Mutating a nanobody against a DnaB-like helicase N-terminal domain

The binder covers a largely helical surface of the DnaB-like helicase N-terminal domain from Gammaproteobacteria. Small residues and exposed tyrosines lie among charged side chains there, with a loop near the N-terminus alongside. The binder is a nanobody of 112 residues.

Target sequence: MSASPLESMPNSLSAEQAVLGGLMLDNCRWDEVADRIVADDFYTSAHREIFSEMERLLSHGKPIDLITLAEALEQNGKLERAGGFAYLAEMSKNTPSAANICAYADIVRERAVVREMISVANEIAEAGYAQDGRGSNELLDMAC

Starting nanobody: EVQLVESGGGLVQAGGSLRLSCVASGITLSDVLSAWYRQPPGNERDWVATIIGDLIVYADSVKGRFTVSRDNAKNTLYLQMNSLEPEDTATYYCWDFDNEIWGQGTLVTVSS

Predicted starting complex, target first:
Amino acid sequence: MSASPLESMPNSLSAEQAVLGGLMLDNCRWDEVADRIVADDFYTSAHREIFSEMERLLSHGKPIDLITLAEALEQNGKLERAGGFAYLAEMSKNTPSAANICAYADIVRERAVVREMISVANEIAEAGYAQDGRGSNELLDMAC
Amino acid sequence: EVQLVESGGGLVQAGGSLRLSCVASGITLSDVLSAWYRQPPGNERDWVATIIGDLIVYADSVKGRFTVSRDNAKNTLYLQMNSLEPEDTATYYCWDFDNEIWGQGTLVTVSS
Repeated sequence: MSASPLESMPNSLSAEQAVLGGLMLDNCRWDEVADRIVADDFYTSAHREIFSEMERLLSHGKPIDLITLAEALEQNGKLERAGGFAYLAEMSKNTPSAANICAYADIVRERAVVREMISVANEIAEAGYAQDGRGSNELLDMAC
Repeated sequence: EVQLVESGGGLVQAGGSLRLSCVASGITLSDVLSAWYRQPPGNERDWVATIIGDLIVYADSVKGRFTVSRDNAKNTLYLQMNSLEPEDTATYYCWDFDNEIWGQGTLVTVSS
């Protein structure tokens, strides 16, 4: 059996669910969440699709709830990719409040930043092995 | 590379039980959104159940009869199917939403 997958990256799916469920519960927290994270900060593609649709609706002044979010995803052909209506409903049901939503958003952001750092470190290592004519300054720029 | 391999299908009489397995490599199942689907002969694929982390959701048609579980040490997703009916006859597939990868499927035939 594998001791650990080499492709496992830092994440917190529970924090992601709490952010998304919290936004469905309290749309007014949108500005605080949007200041902290973007869709690409979510680890799973389903959560990225959900957040992107929330962003689209809320930026146009359209309030969201489980029903309107699911309908919007369906109209864009993305409901199944977002986990389906049953998943959205269960995620919403299991989110009791939005009180700590900013703390959860910070966790989502932190995990995304660490994933980005790991990805850049791998690119630097690969570039160093390839010796493709890049100077040390170019490699250091990749690290930033 | 990501691979999903289903097994455990077979012929069973109505009322019986089967346990399907989906062994994953190249991903950590506890970190992703994955699902069981089934395709009855001559029909489109139907959603059966979805799991992400510890959250599991079932289609109404299987709720109470089917149970999804995951063994993280073996990186394996299971579908325990009880009280099988002929309508459960289908090829069962494991699906990973993040990599958009299907397994090859395992056939379950439920005879009356």

Numbering is sequential along each chain, not by an antibody scheme. Every structure here, and every gain, loss or tie, is calculated rather than measured. Each round mutates the template, meaning the best nanobody so far, and is compared with it.

Round 1 introduces Leu55→Thr/Glu100→Asp, and predicted affinity increases. In CDR2, the smaller, more polar Thr55 still rests against target Tyr87 and Glu90. In CDR3, the shorter Asp100 loses the salt bridge to target Arg81. Binder Asp31 gains contact with target Tyr43, while binder Phe97 trades a backbone hydrogen bond to target Ser45 for packing against Ala46 and Glu80. Neither mutation can be credited alone, and both enter the template.

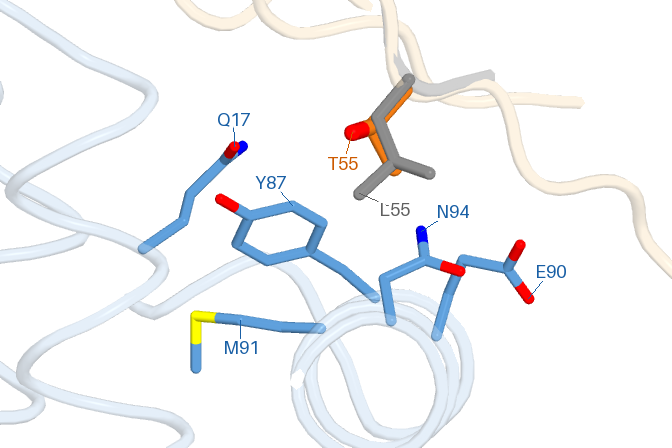
Leu55→Thr near target Tyr87 and Glu90, with the old side chain gray, the new one orange and target residues blue. Dashes in these pictures mark polar contacts in a single prediction; a bond that most other predictions lack is treated as absent in the text.

In round 2, Val57→Met/Trp95→Phe is predicted to destabilize the complex greatly. In the template, Val57 of CDR2 sits against target Ala86, Tyr87 and Glu90, and Trp95 of CDR3 against target Glu80. The variant cannot be placed reliably, so crowding by methionine and lost aromatic surface are only possibilities.

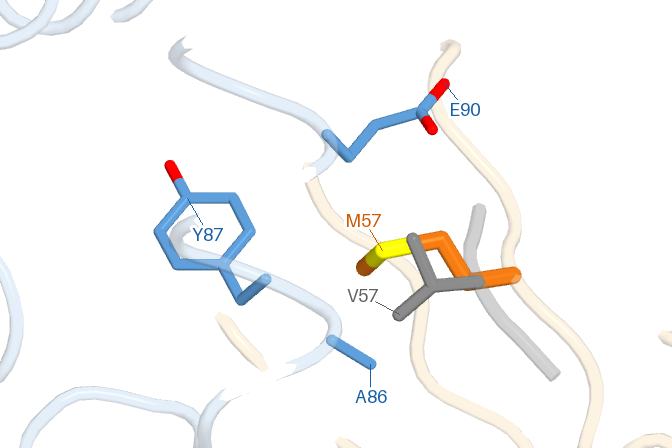
Val57→Met beside target Ala86, Tyr87 and Glu90.

Round 3, Thr55→Ser/Phe97→Tyr, is inferior by the score. Ser55 hydrogen-bonds to target Gln17 but gives up packing against Tyr87 and Glu90. Tyr97 adds hydrogen bonds to target Arg81 and the backbone of Ala82, while leaving Glu80. The new bonds may not repay the lost packing, and the template stands.

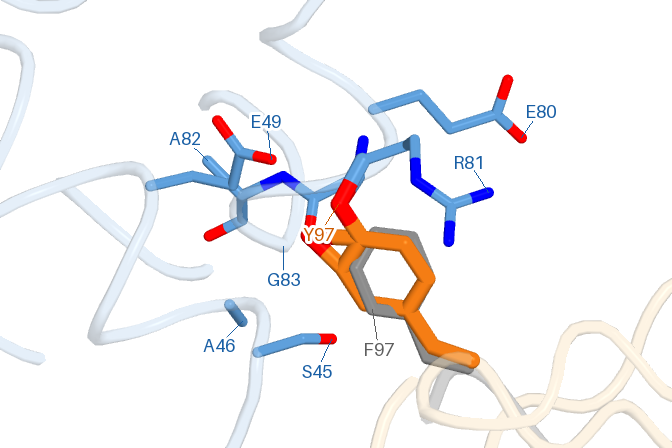
Phe97→Tyr among target Ala46, Glu80, Arg81 and Ala82.

With Leu33→Met in round 4, predicted affinity increases sharply. Leu33 of CDR1 only grazes target Ala46 and Gly83, whereas methionine settles against both and reaches Tyr87. Its longer, flexible chain probably fills space left beside these small residues. Binder Trp95 gains contact with target Arg81, and binder Thr28 bonds to the backbone of target Glu7, although Phe97 leaves target Ala46 and Glu80. Met33 is carried forward.

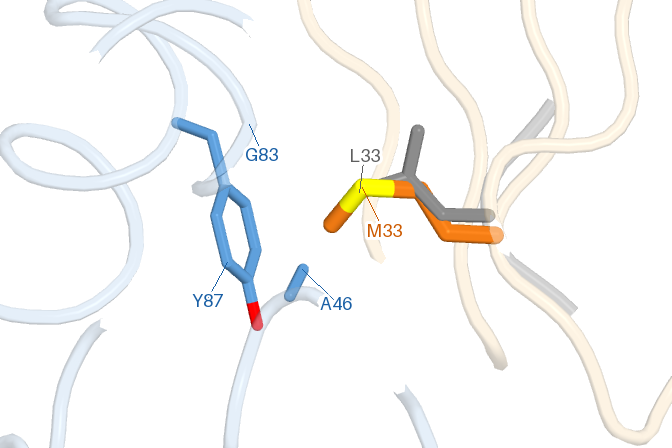
Leu33→Met with target Ala46, Gly83 and Tyr87.

Round 5 tries Thr55→Asp/Phe97→Leu, which is far inferior by the score. In the current template, Thr55 bonds to target Gln17 and lies against Tyr87 and Glu90, while Phe97 engages target Arg81. No dependable binding mode emerges for the variant. Repulsion between Asp55 and target Glu90 is plausible, but the leucine may also contribute.

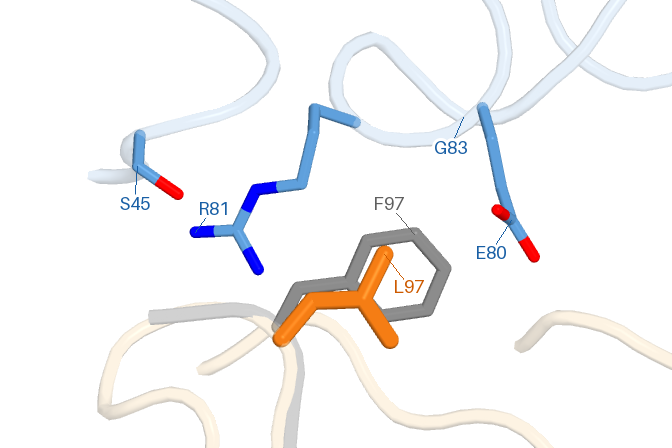
Phe97→Leu near target Glu80 and Arg81, with the variant laid onto the earlier design's pose.

Val57→Asp/Trp95→Tyr, in round 6, is predicted to destabilize the complex severely. The variant's position is uncertain. Aspartate would put negative charge where valine meets target Ala86, Tyr87 and Glu90, and tyrosine would offer target Arg81 a smaller ring. Positions 57 and 95 again change together, so their effects remain entangled.

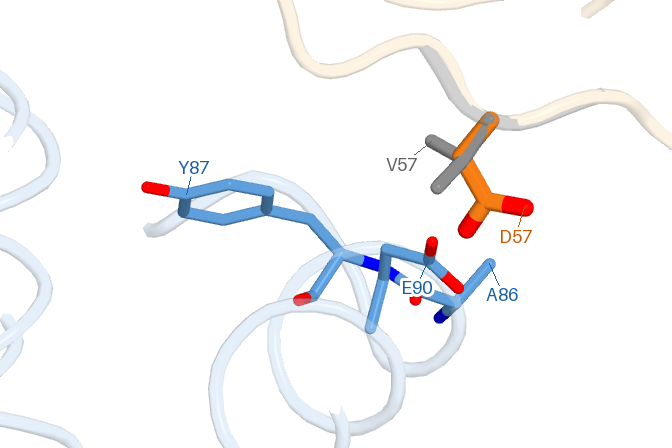
Val57→Asp near target Ala86, Tyr87 and Glu90, with the variant laid onto the earlier design's pose.

Round 7 makes Val32→Tyr, and predicted affinity decreases steeply. Val32 only brushes target Thr44, and the variant has no trustworthy placement. So light a contact does not explain the loss; perhaps the bulky ring disturbs CDR1 next to Met33.

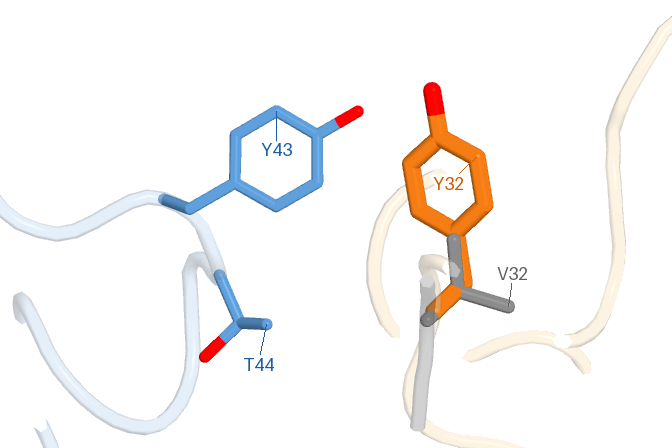
Val32→Tyr near target Tyr43 and Thr44.

In round 8, Ser30→Lys/Phe97→Asn is predicted to stabilize the complex. Ser30 of CDR1 hardly meets target Leu13, whereas Lys30 hydrogen-bonds to target Ser8. Asn97 keeps phenylalanine's packing and backbone bond with target Arg81, and adds bonds to that residue's side chain and backbone. An amide can both donate and accept hydrogen bonds, which may suit this spot. Binder Asp100 also comes against the arginine. The pair joins the template, with the credit undivided.

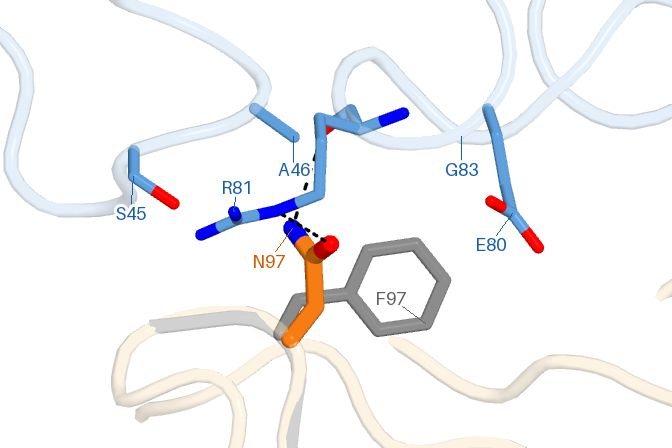
Phe97→Asn beside target Ser45, Glu80 and Arg81.

Ile52→Phe/Asp98→Ser in round 9 is much inferior by the score. Phe52 in CDR2 keeps isoleucine's contacts with target Thr44, His47 and Tyr87 and adds Leu13. Ser98 in CDR3, however, loses aspartate's packing against target Thr44 and its bond to the Ser45 backbone. Binder Lys30 and Thr55 lose hydrogen bonds too, suggesting that the pair unsettles the wider interface.

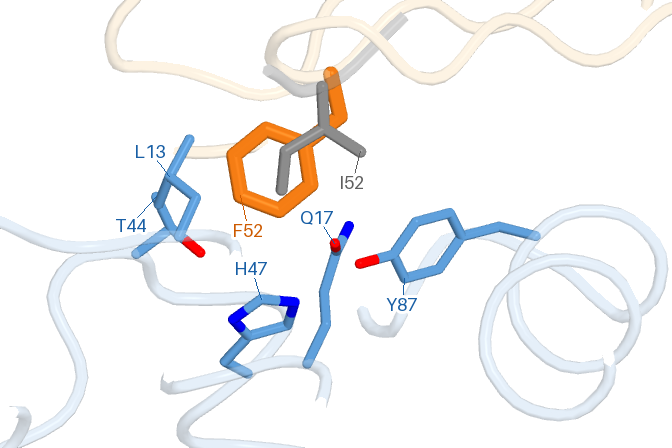
Ile52→Phe among target Leu13, Thr44, His47 and Tyr87.

Round 10, Thr28→Ser, leaves predicted affinity about the same. Thr28 of CDR1 now only skims target Leu6 and Ser8, and serine makes no lasting contact. The methyl group appears dispensable at this edge, and the template is unchanged.

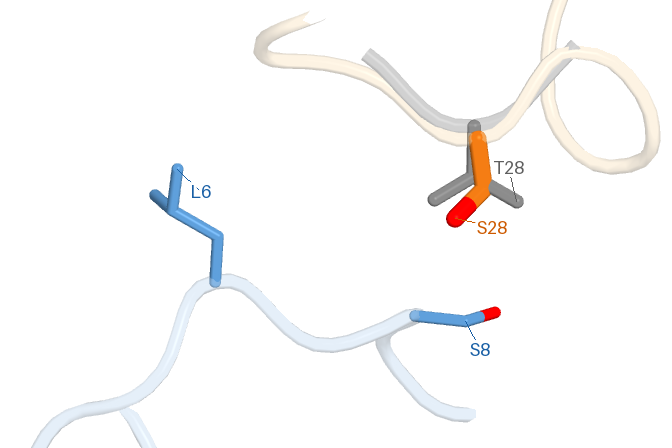
Thr28→Ser near target Leu6 and Ser8.

Round 11 brings Asp31→Lys/Asn97→Thr, and predicted affinity decreases greatly. Asp31 of CDR1 bonds to target Ser8 and Asn11 and lies against Tyr43; lysine, longer and unable to accept hydrogen bonds with its side chain, keeps only faint contact. Thr97 loses asparagine's bonds to target Arg81. Either loss could account for the result.

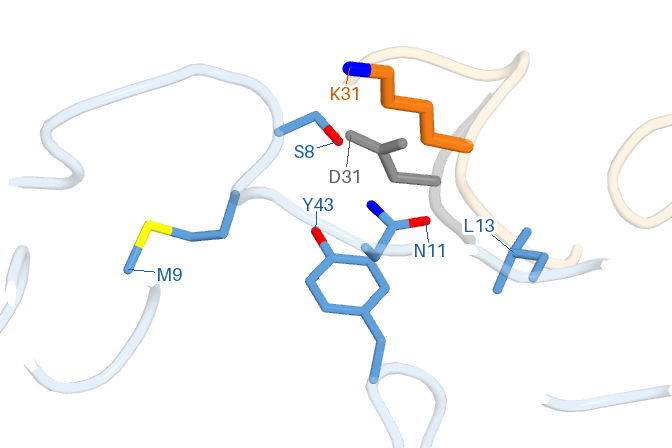
Asp31→Lys near target Ser8, Asn11 and Tyr43.

Lys30→Gln/Asp100→Asn, in round 12, is roughly level by the score. Gln30 loses the bond to target Ser8. Asn100 stays against target Arg81 but, being neutral, lacks the salt bridge that Asp100 makes in this template. Neither interaction seems essential, perhaps because water competes for both. The template stays.

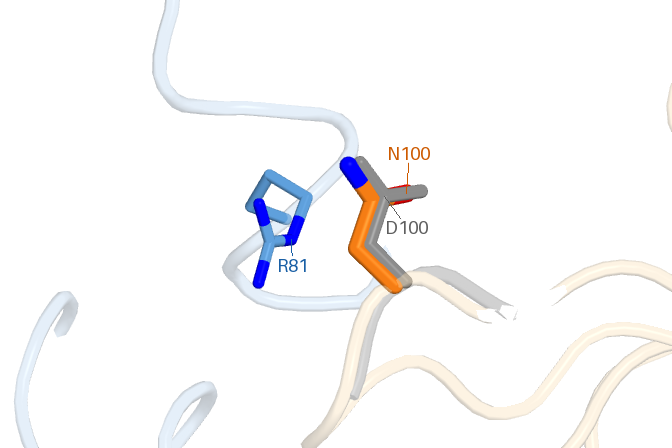
Asp100→Asn beside target Arg81.

In round 13, Gly26→Arg/Asn97→Arg is predicted to destabilize the complex. Gly26 of CDR1 is only just within reach of target Leu6, and Arg26 finds no steady partner. Arg97 bonds to target Ser45 and the Arg81 backbone, but brings positive charge close to that arginine. Binder Trp95 and Asp100 both lose hold of it, consistent with repulsion.

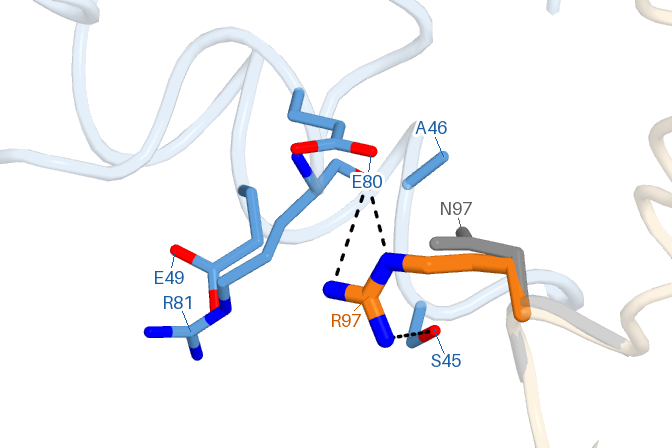
Asn97→Arg near target Ser45 and Arg81.

Round 14, Ile52→Glu/Asn97→Asp, is far inferior by the score. The variant cannot be docked with any certainty. Glutamate would put charge where isoleucine fits against target Thr44, His47 and Tyr87. Aspartate might attract target Arg81, but its side chain cannot donate a bond to that residue's backbone, and target Glu80 is nearby.

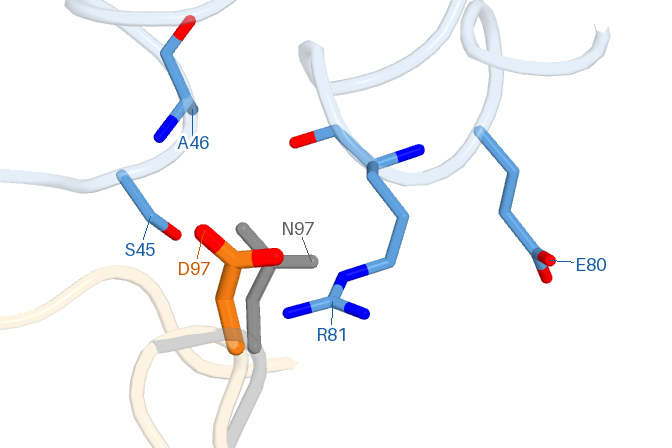
Asn97→Asp near target Glu80 and Arg81, with the variant laid onto the earlier design's pose.

With Gly26→Tyr/Gly53→Gln in round 15, predicted affinity hardly moves. Tyr26 remains as marginal to target Leu6 as glycine, while Gln53 in CDR2 makes fuller contact with target Leu13. Both sites seem to have room for larger side chains without rewarding them, and neither mutation is kept.

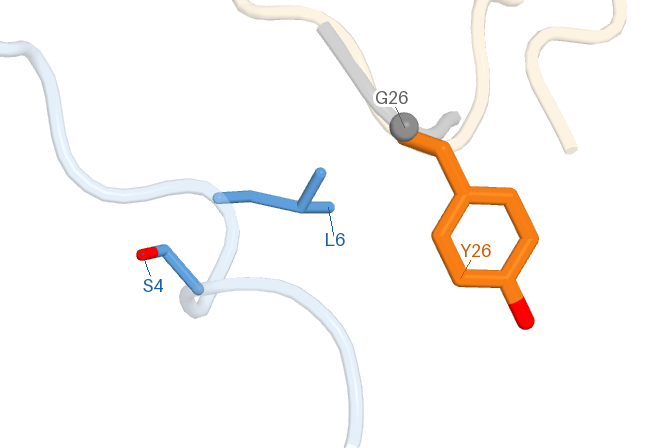
Gly26→Tyr near target Ser4 and Leu6.

Asp100→Ser, in round 16, is predicted to leave the complex about as stable. A hydrogen bond to target Arg81 replaces the salt bridge and packing, while binder Trp95 and Asn97 loosen their hold on that arginine. This single mutation suggests that position 100 needs no charge. The template retains aspartate.

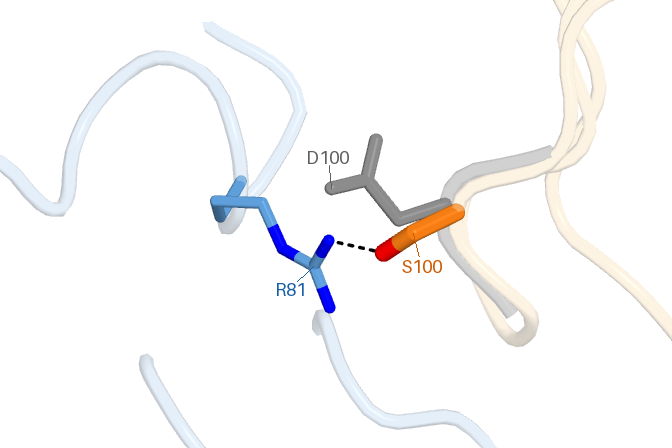
Asp100→Ser beside target Arg81.

Round 17 tests Thr55→Ile/Asp98→Tyr, and predicted affinity decreases markedly. Ile55 extends its packing to target Gln17 and Met91, but lacks threonine's hydrogen-bonding hydroxyl. Tyr98 loses aspartate's hold on target Thr44 and Ser45, and binder Met33 comes away from target Ala46 and Tyr87. As in round 9, replacing Asp98 accompanies a large loss, though again not alone.

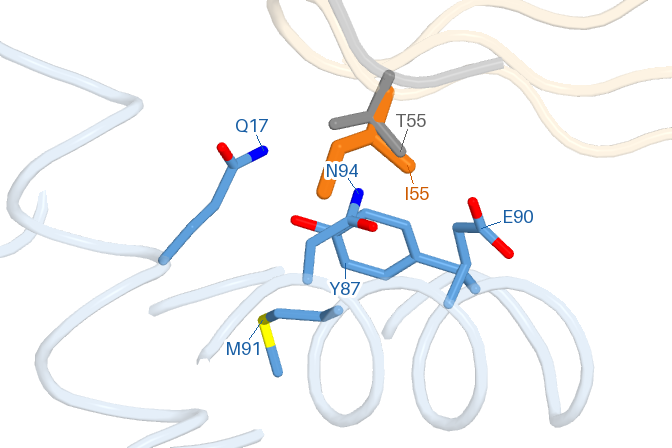
Thr55→Ile among target Gln17, Tyr87, Glu90 and Met91.

In round 18, Trp95→Asn/Asn97→Glu is predicted to destabilize the complex strongly. Both original residues engage target Arg81, and the variant has no credible binding geometry. Removing the broad indole ring and replacing the amide with a longer acid probably dismantles that arrangement.

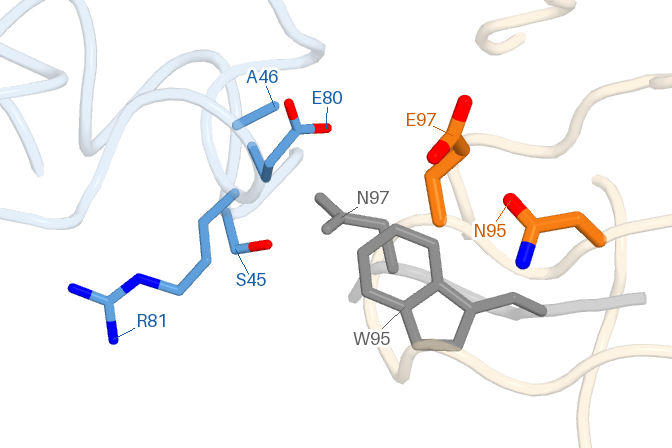
Trp95→Asn/Asn97→Glu near target Glu80 and Arg81.

The best design overall is the round 8 template, carrying Ser30→Lys/Leu33→Met/Leu55→Thr/Phe97→Asn/Glu100→Asp. Its predicted affinity is far above that of the starting nanobody, and its interface is modelled with confidence.

Final nanobody: EVQLVESGGGLVQAGGSLRLSCVASGITLKDVMSAWYRQPPGNERDWVATIIGDTIVYADSVKGRFTVSRDNAKNTLYLQMNSLEPEDTATYYCWDNDNDIWGQGTLVTVSS

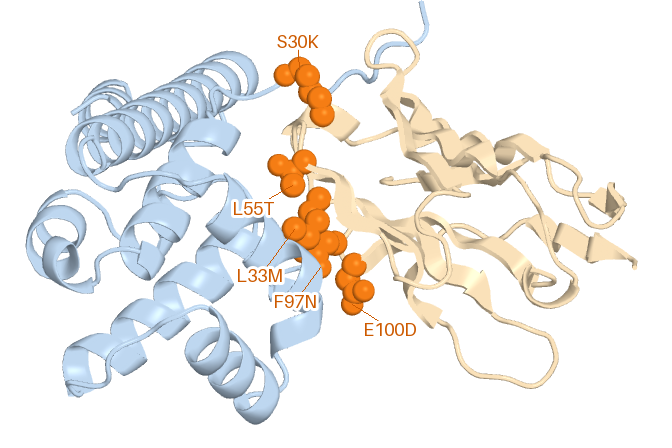
The whole final complex, with the target pale blue, the binder pale orange and side chains that differ from the start as orange spheres.

The predictions favor a binder that packs closely around target Tyr87. The clearest preference is for flexible, hydrophobic methionine at binder position 33, over target Ala46 and Gly83. Beside it, the favored design has branched nonpolar side chains at 52 and 57, and threonine at 55 to combine packing with a bond to target Gln17. Framework Trp47 and Tyr37 meet target Ala86 and Glu80, respectively, but are untested.

Around target Arg81, the predictions favor a large aromatic at binder position 95 and a neutral amide at 97. Aspartates at 31 and 98 supply hydrogen bonds to target Ser8 and Asn11, and to the Ser45 backbone, respectively. Apart from Met33, these preferences rest on paired mutations and are less certain. Binder positions 26, 28, 30, 53 and 100 tolerate some change. The predictions argue against tyrosine at 32 and, more tentatively, against acids at 52, 55 or 57, charge of either sign at 97, and replacing Asp31, Trp95 or Asp98.